The target is deoxyuridine 5'-triphosphate nucleotidohydrolase from Haloplanus.

Target sequence: MFRAGSFVADHVTPVAPEQIQPNGVDLTVDAIFETRERGRIGRDGKRIGDRAALAPDADADAYVLPAGGYVAEYGETIRIPEGHVGFVYPRSSLMRNGCMLHTAVWDAGYEGRGEGLLVVHHDVEIEPGARIAQLVFAEAAHDGTYDGSYQGERIDG

Starting binder: NDDRRFANDRERARFKRALSRERLDEFDRALGEGDDRAYRFLRDFRREYPKAFTRLVYRIRRRLRREGDQDGLQRYADILKRLR

Co-folded model of the target and the binder:
């Protein structure tokens, strides 16, 4: 069963009332990155390629993004409670402007400021702090809790 | 610049004044005076400038993070919950 937005909001911080939706919480964009270096996915490990933070265009007061792949860092710290799994979907305005947003499945016990793959098919402007996604929780059985390498990511900054 | 969001120059100017650097400094002072003062500041701002409120929320969060003020970030998050 998917949880009400008020329940999701109790596990996301900071959250303004305007971010609370019937079945989830809107997530805002805090930074956008462009990958600069080849990564590697190995059988026993990984190397994440270096990336650079983009600067908003001063005249547009927004990121001006050509077609391409980007990483969007969310502005909220998210904690997935036990008995739940988290998913992130793009807000419809992102999709209607030719963008996709993908986030990995968030296991119970994960806590951090997460990020998602932002794919831009046609150039778009995105204001810093704009709501680009919605986080939803589903009740789910799970074997253990998150113990991955991203636990606690960007909570402090 | 997305000037088409605003019906006229007066509305645009009012929006810009609501989101001035002085406004962020006012919030910092209110937070320093206590959580109830900061809560009233945000409540009153939201009532007066509803179109600017979510932008103010973003700017406060960004300033507190840039300053490394983790206690301020936690207090700010709790104050936002009071507006729910």
């Amino acid at each position: 069963m998917f949880r009400a937005g008020s329940f999701v909001a109790d596990h996301v911080t900071p959250v303004a009332p305007e971010q609370i939706q019937p079945n989830g919480v809107d997530l805002t964009v805090d930074a956008i990155f462009e990958t600069r270096e080849r990564g590697r996915i190995g059988r026993d490990g990984k190397r994440i390629g270096d990336r650079a933070a983009l600067a908003p265009d001063a005249d547009a007061d927004a990121y001006v993004l050509p077609a391409g792949g980007y990483v969007a860092e969310y502005g909220e710290t998210i904690r997935i409670p036990e008995g739940h799994v988290g998913f992130v979907y793009p807000r419809s305005s992102l999709m209607r402007n030719g963008c996709m947003l993908h986030t990995a499945v968030w296991d119970a016990g994960y806590e951090g400021r997460g990020e998602g793959l932002l794919v831009v098919h046609h150039d778009v402007e995105i204001e810093p702090g704009a709501r680009i996604a919605q986080l939803v929780f589903a009740e789910a059985a799970h074997d253990g809790t998150y113990d991955g390498s991203y636990q606690g990511e960007r909570i402090d900054g | 610049n997305d000037d088409r969001r605003f019906a006229n120059d007066r509305e645009r100017a009012r929006f810009k004044r609501a989101l001035s650097r002085e406004r962020l400094d006012e919030f910092d002072r209110a937070l320093g005076e206590g959580d109830d003062r900061a809560y009233r500041f945000l409540r009153d701002f939201r009532r007066e400038y509803p179109k600017a409120f979510t932008r103010l929320v973003y700017r406060i969060r960004r300033r507190l993070r840039r300053e490394g003020d983790q206690d301020g970030l936690q207090r700010y998050a709790d104050i936002l919950k009071r507006l729910r």

The structures and effects described here were predicted by a model, and no binding was measured.

## Variant 1

With Arg65→Met, Gln70→His and Leu80→Tyr in the binder, the modelled interface deteriorated sharply, leaving no reliable pose. Arg65, on helix 3, had formed a salt bridge with target Asp30 and a hydrogen bond to the target's Gly75 backbone. Methionine can do neither, a plausible cause, though the other changes may have contributed.

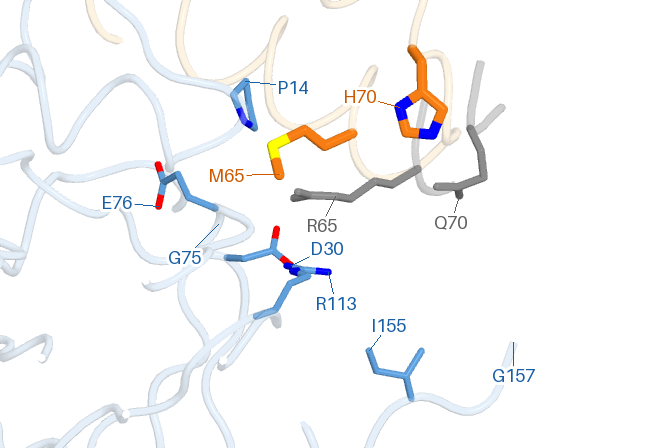
Arg65→Met and Gln70→His near target Asp30, Gly75 and Gly157, with old side chains gray, new ones orange and target residues blue. In every panel, a dashed line is a polar contact in that particular model; the text counts only contacts that most of the models share.

## Variant 2

Asn1→Val, Arg46→Glu and Tyr58→Trp were predicted to diminish binding greatly. Arg46, on helix 2, had paired with target Glu18, which glutamate would probably repel. Tryptophan may also have been too bulky where Tyr58 lay against target Pro128 and Gly129.

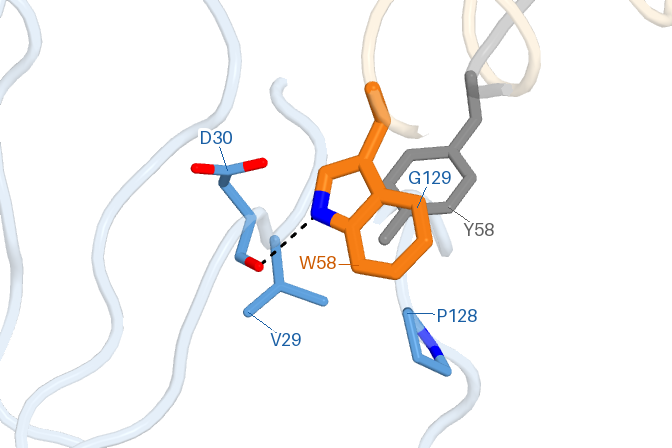
Tyr58→Trp beside target Pro128 and Gly129.

## Variant 3

Thr54→Glu, Ala77→Phe and Lys81→Arg came out ahead in the prediction and became the baseline. Glu54 gained a salt bridge to target Arg131, despite sitting near the like-charged target Glu18. On helix 4, Phe77 covered target Thr13 and Pro14, where alanine had reached only the proline. Lys81 had lacked a steady partner, whereas Arg81 hydrogen-bonded to target Thr13 and the backbone of Ala9 and Val12. Any of these gains could have mattered.

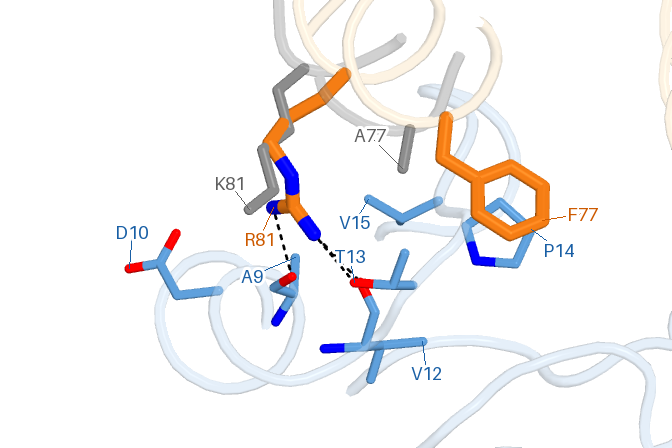
Lys81→Arg and Ala77→Phe along target Ala9, Val12, Thr13 and Pro14.

## Variant 4

Predicted affinity was much lower with Glu54→Ala, Gln70→Arg and Phe77→Tyr. Alanine could not keep the bridge to target Arg131, and tyrosine added a hydroxyl to the ring lying on target Thr13 and Pro14. With no dependable pose, the cause remained open.

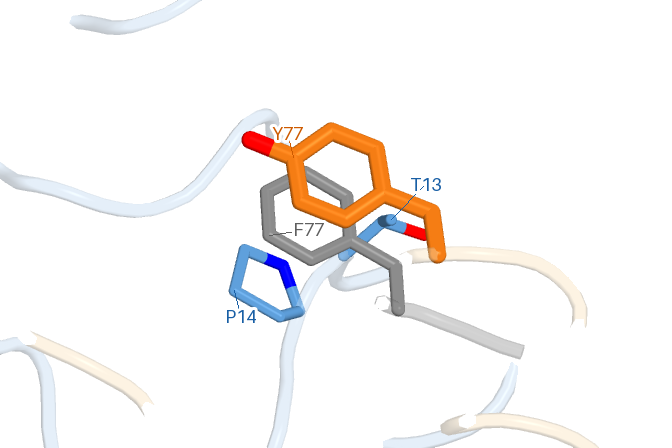
Phe77→Tyr next to target Thr13 and Pro14.

## Variant 5

Asp2→Gln, Arg65→Lys and Arg84→Leu fell far behind in the prediction. Lysine kept the charge at 65, but perhaps could not engage target Asp30 and Gly75 together as arginine's branched tip had. Leucine also gave up the terminal Arg84's salt bridge to target Asp10.

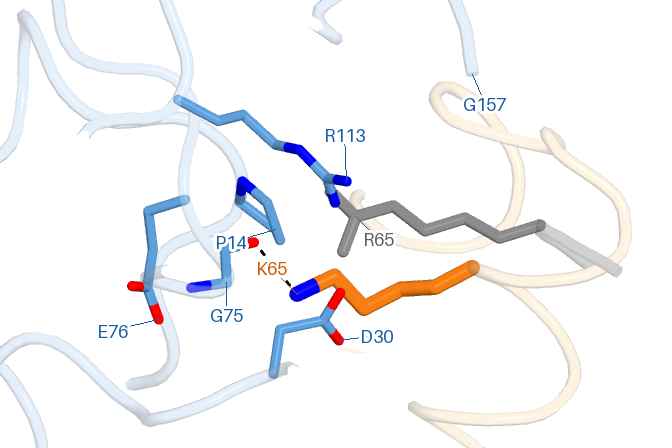
Arg65→Lys near target Asp30, Gly75 and Arg113.

## Variant 6

Leu24→Ala, Lys51→Ser and Arg84→Val were predicted to boost binding, and all were carried forward. Positions 24 and 51 made no lasting target contact before or after. Val84 traded arginine's polar links to target Ser6 and Asp10 for a nonpolar seat among target Val15, Ala16, Pro17 and Ile20. That fit is the likeliest explanation, and the Asp10 bridge was evidently dispensable.

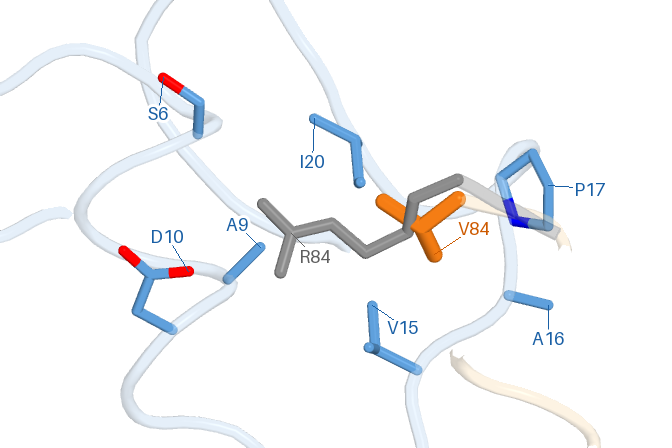
Arg84→Val among target Asp10, Val15, Pro17 and Ile20.

## Variant 7

The modelled interface deteriorated badly with Tyr58→Arg, Gln70→Phe and Phe77→Tyr. Arginine replaced a flat ring resting on target Asp30, Pro128 and Gly129 with a flexible, charged chain, while phenylalanine removed a polar group beside target Asp156. Tyr77 again accompanied a large drop, though never on its own.

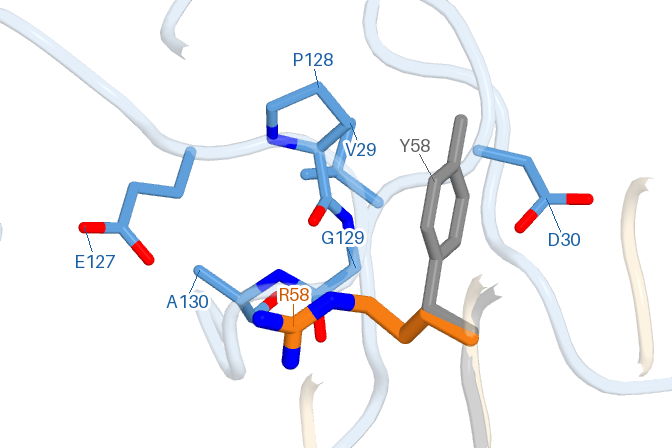
Tyr58→Arg near target Asp30, Pro128 and Gly129, overlaid on the earlier pose.

## Variant 8

A variant carrying Lys16→Asp, Tyr58→Phe and Gln70→Lys was predicted to bind more tightly and became the baseline. Phe58 lost contact with target Asp30 but stayed on Pro128 and Gly129, suggesting that the hydroxyl was unnecessary. Lys70, on helix 4, added a salt bridge to target Asp156, which glutamine had only leaned against. Position 16 had no steady partner either way.

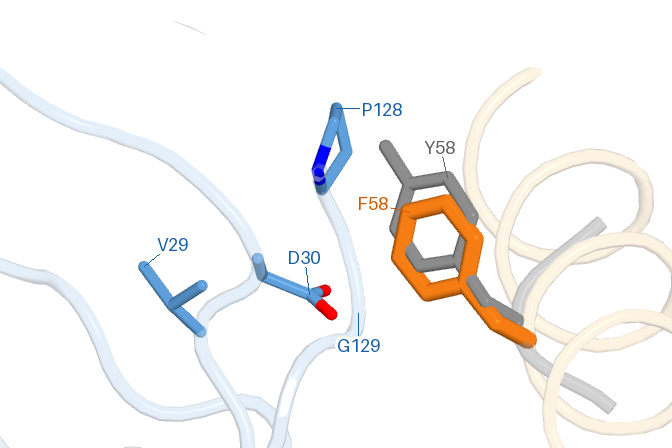
Tyr58→Phe beside target Asp30, Pro128 and Gly129.

## Variant 9

Arg46→Gln, Arg65→Phe and Leu83→Ile gave far lower predicted affinity. Neutral side chains could not sustain the salt bridges from 46 to target Glu18 or from 65 to target Asp30. Isoleucine also altered the shape facing target Pro17.

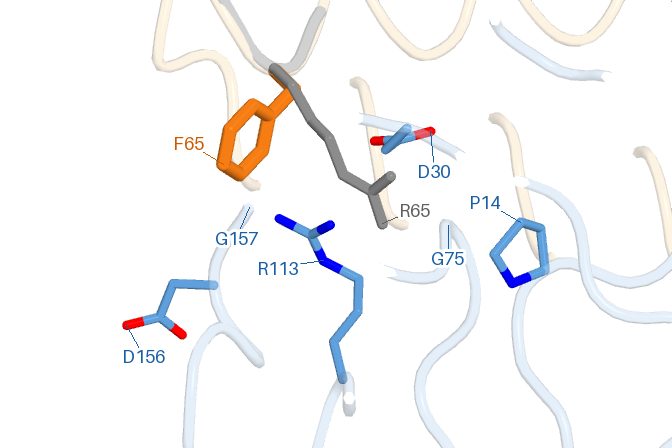
Arg65→Phe near target Asp30, Gly75 and Arg113, overlaid on the earlier pose.

## Variant 10

Phe53→Ala, Leu73→Asn and Val84→Asn were predicted to weaken binding severely. Alanine removed the ring that had rested against target Glu18, and Asn84 brought a polar amide to the target's nonpolar Val15, Pro17 and Ile20. Leu73 had only grazed the target, so any effect there may have come through the binder's fold.

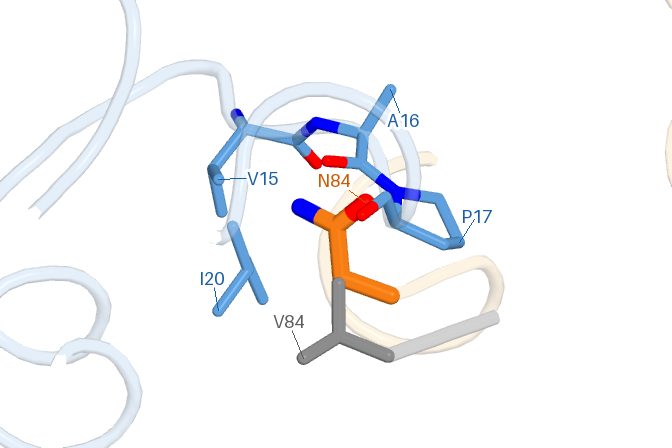
Val84→Asn facing target Val15, Pro17 and Ile20, overlaid on the earlier pose.

## Variant 11

Arg17→Leu, Glu54→Gln and Lys70→Tyr came out behind in the prediction, though the complex held together. Each new residue still touched the target, but the salt bridges were gone: from 17 on helix 1 to target Asp61 and Glu127, from 54 to target Arg131, and from 70 to target Asp156. Charge pairing apparently contributed something that touch alone did not, even with binder Arg55 regaining a bridge to target Asp61.

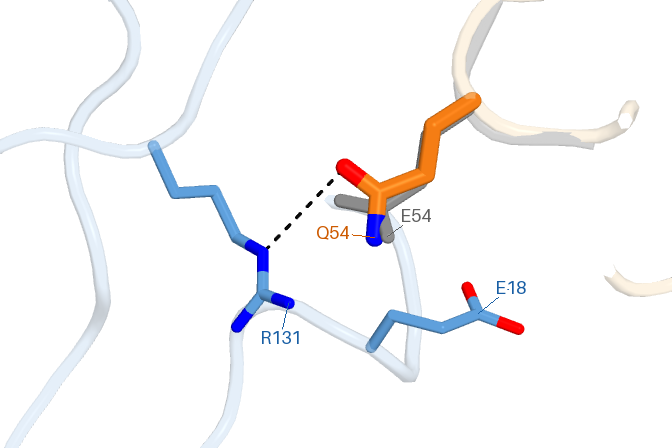
Glu54→Gln by target Glu18 and Arg131.

## Variant 12

With Arg55→Tyr, Leu80→Met and Val84→Leu, the binder was predicted to bind far more weakly. Tyrosine could not preserve Arg55's salt bridge to target Glu127. The other changes stayed hydrophobic, but their longer side chains may have fitted poorly around target Val15.

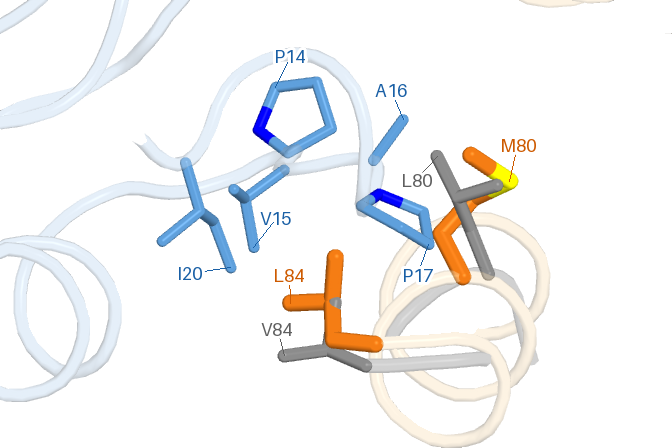
Val84→Leu and Leu80→Met near target Val15, Pro17 and Ile20, overlaid on the earlier pose.

## Variant 13

Glu54→Asp, Phe58→Met and Val84→Met sharply reduced predicted affinity. The shorter aspartate may not have reached target Arg131. Flexible methionines replaced both the ring on target Pro128 and the compact valine by target Ile20, so charge and hydrophobicity were conserved while shape was not.

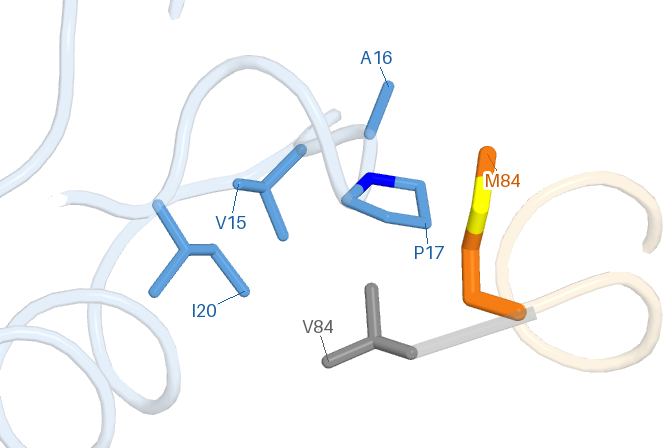
Val84→Met beside target Val15, Pro17 and Ile20.

## Variant 14

Arg62→Glu, Arg65→Tyr and Phe77→Val finished far behind in the prediction. Arg62 had no steady target contact to lose. Tyrosine, however, lacked Arg65's charge for target Asp30, and valine offered less surface to target Thr13 and Pro14.

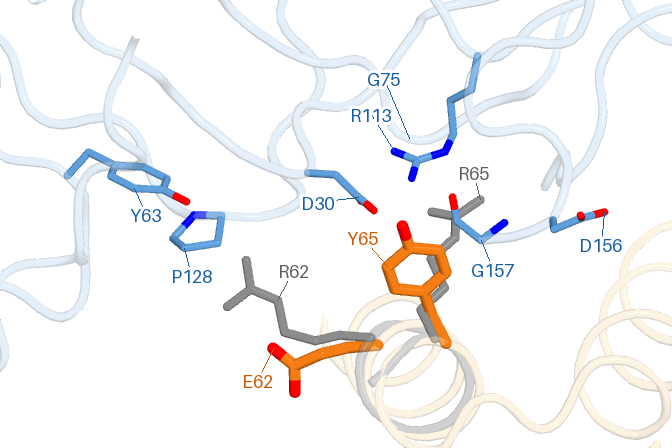
Arg65→Tyr and Arg62→Glu near target Asp30, Tyr63 and Gly75, overlaid on the earlier pose.

## Variant 15

After Glu54→Gly, Phe58→Arg and Lys70→Phe, the modelled interface deteriorated drastically. The changes removed the charges paired with target Arg131 and Asp156, along with the ring over target Pro128. Glycine may also have loosened helix 3.

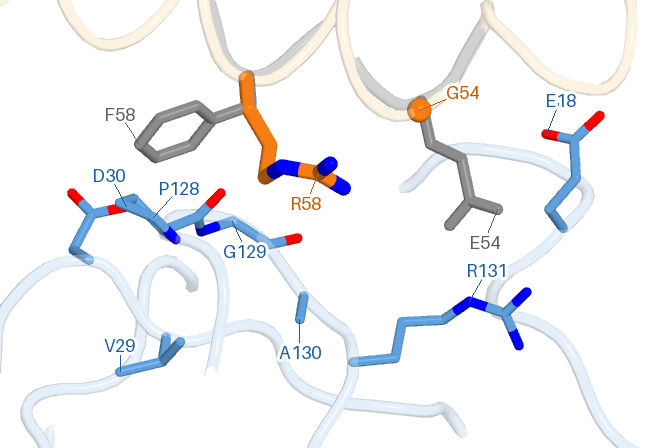
Phe58→Arg and Glu54→Gly near target Glu18, Pro128 and Arg131, overlaid on the earlier pose.

## Variant 16

Phe53→Trp, Glu54→Ile and Phe58→Leu, all on helix 3, were predicted to diminish binding heavily. Tryptophan added bulk beside target Glu18, and isoleucine offered no charge to target Arg131. Leucine probably matched target Pro128 and Gly129 less well than a flat ring.

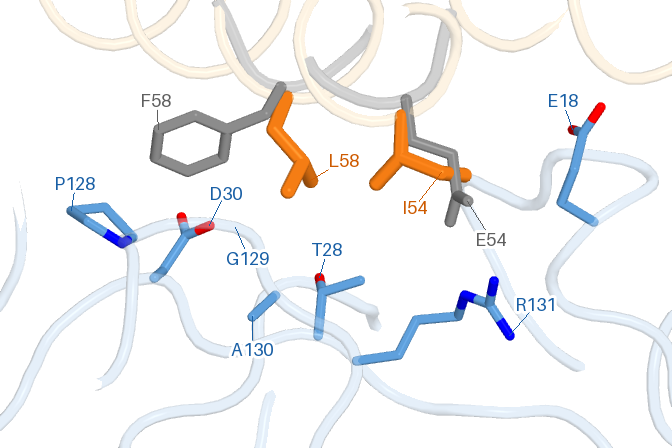
Glu54→Ile and Phe58→Leu near target Glu18, Pro128 and Arg131, overlaid on the earlier pose.

## Variant 17

Predicted affinity was much lower for Arg62→Thr, Arg65→Ile and Leu80→Met. Isoleucine could make neither of Arg65's polar links to target Asp30 and Gly75, and methionine reshaped the contact with target Val15. Like every other variant that replaced Arg65, this one had no trustworthy pose.

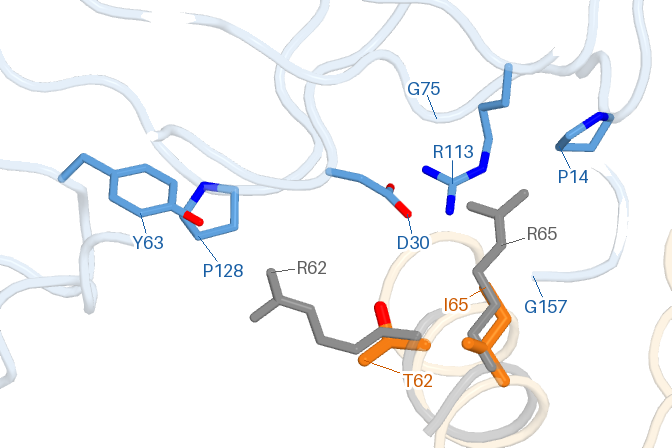
Arg65→Ile and Arg62→Thr near target Asp30, Tyr63 and Gly75, overlaid on the earlier pose.

## What the target wants

The best design was variant 8, which included the changes from variants 3 and 6 and came out far ahead of the start in the prediction.

Final binder: NDDRRFANDRERARFDRALSRERADEFDRALGEGDDRAYRFLRDFRREYPSAFERLVFRIRRRLRREGDKDGLQRYFDILRRLV

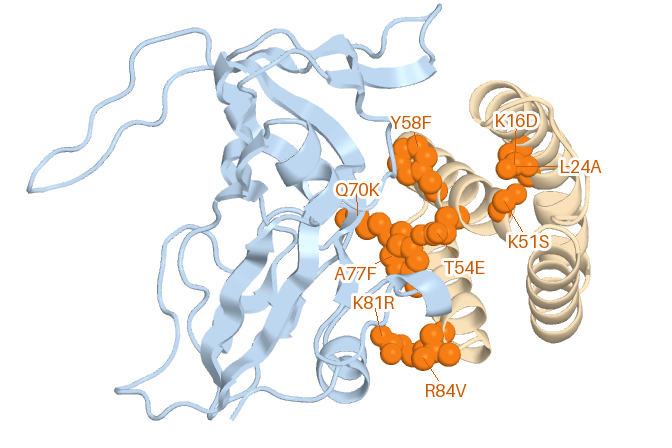
The final complex, with the target pale blue, the binder pale orange and the changed side chains as orange spheres.

The predictions favored positive binder residues facing the target's acidic ones: Arg17 at Asp61 and Glu127, Arg46 at Glu18, Arg55 at Glu127, Arg61 (never varied) at Asp30 and Glu76, Arg65 at Asp30, and Lys70 at Asp156. In the other direction, binder Glu54 answered target Arg131.

They also favored phenylalanine at binder positions 53, 58 and 77, against target Glu18, Pro128 and Pro14 respectively. Binder Leu80, Leu83 and a compact Val84 covered the target's nonpolar Val15, Pro17 and Ile20, with binder Arg81 hydrogen-bonding to the adjacent backbone.

The modelled results argued against replacing Arg65, swapping out Glu54, losing the ring at 58, or putting a longer or polar residue in place of Val84. Even conservative swaps often appeared in variants that fell far behind. Since changes always came in groups, these preferences remain inferences about individual positions.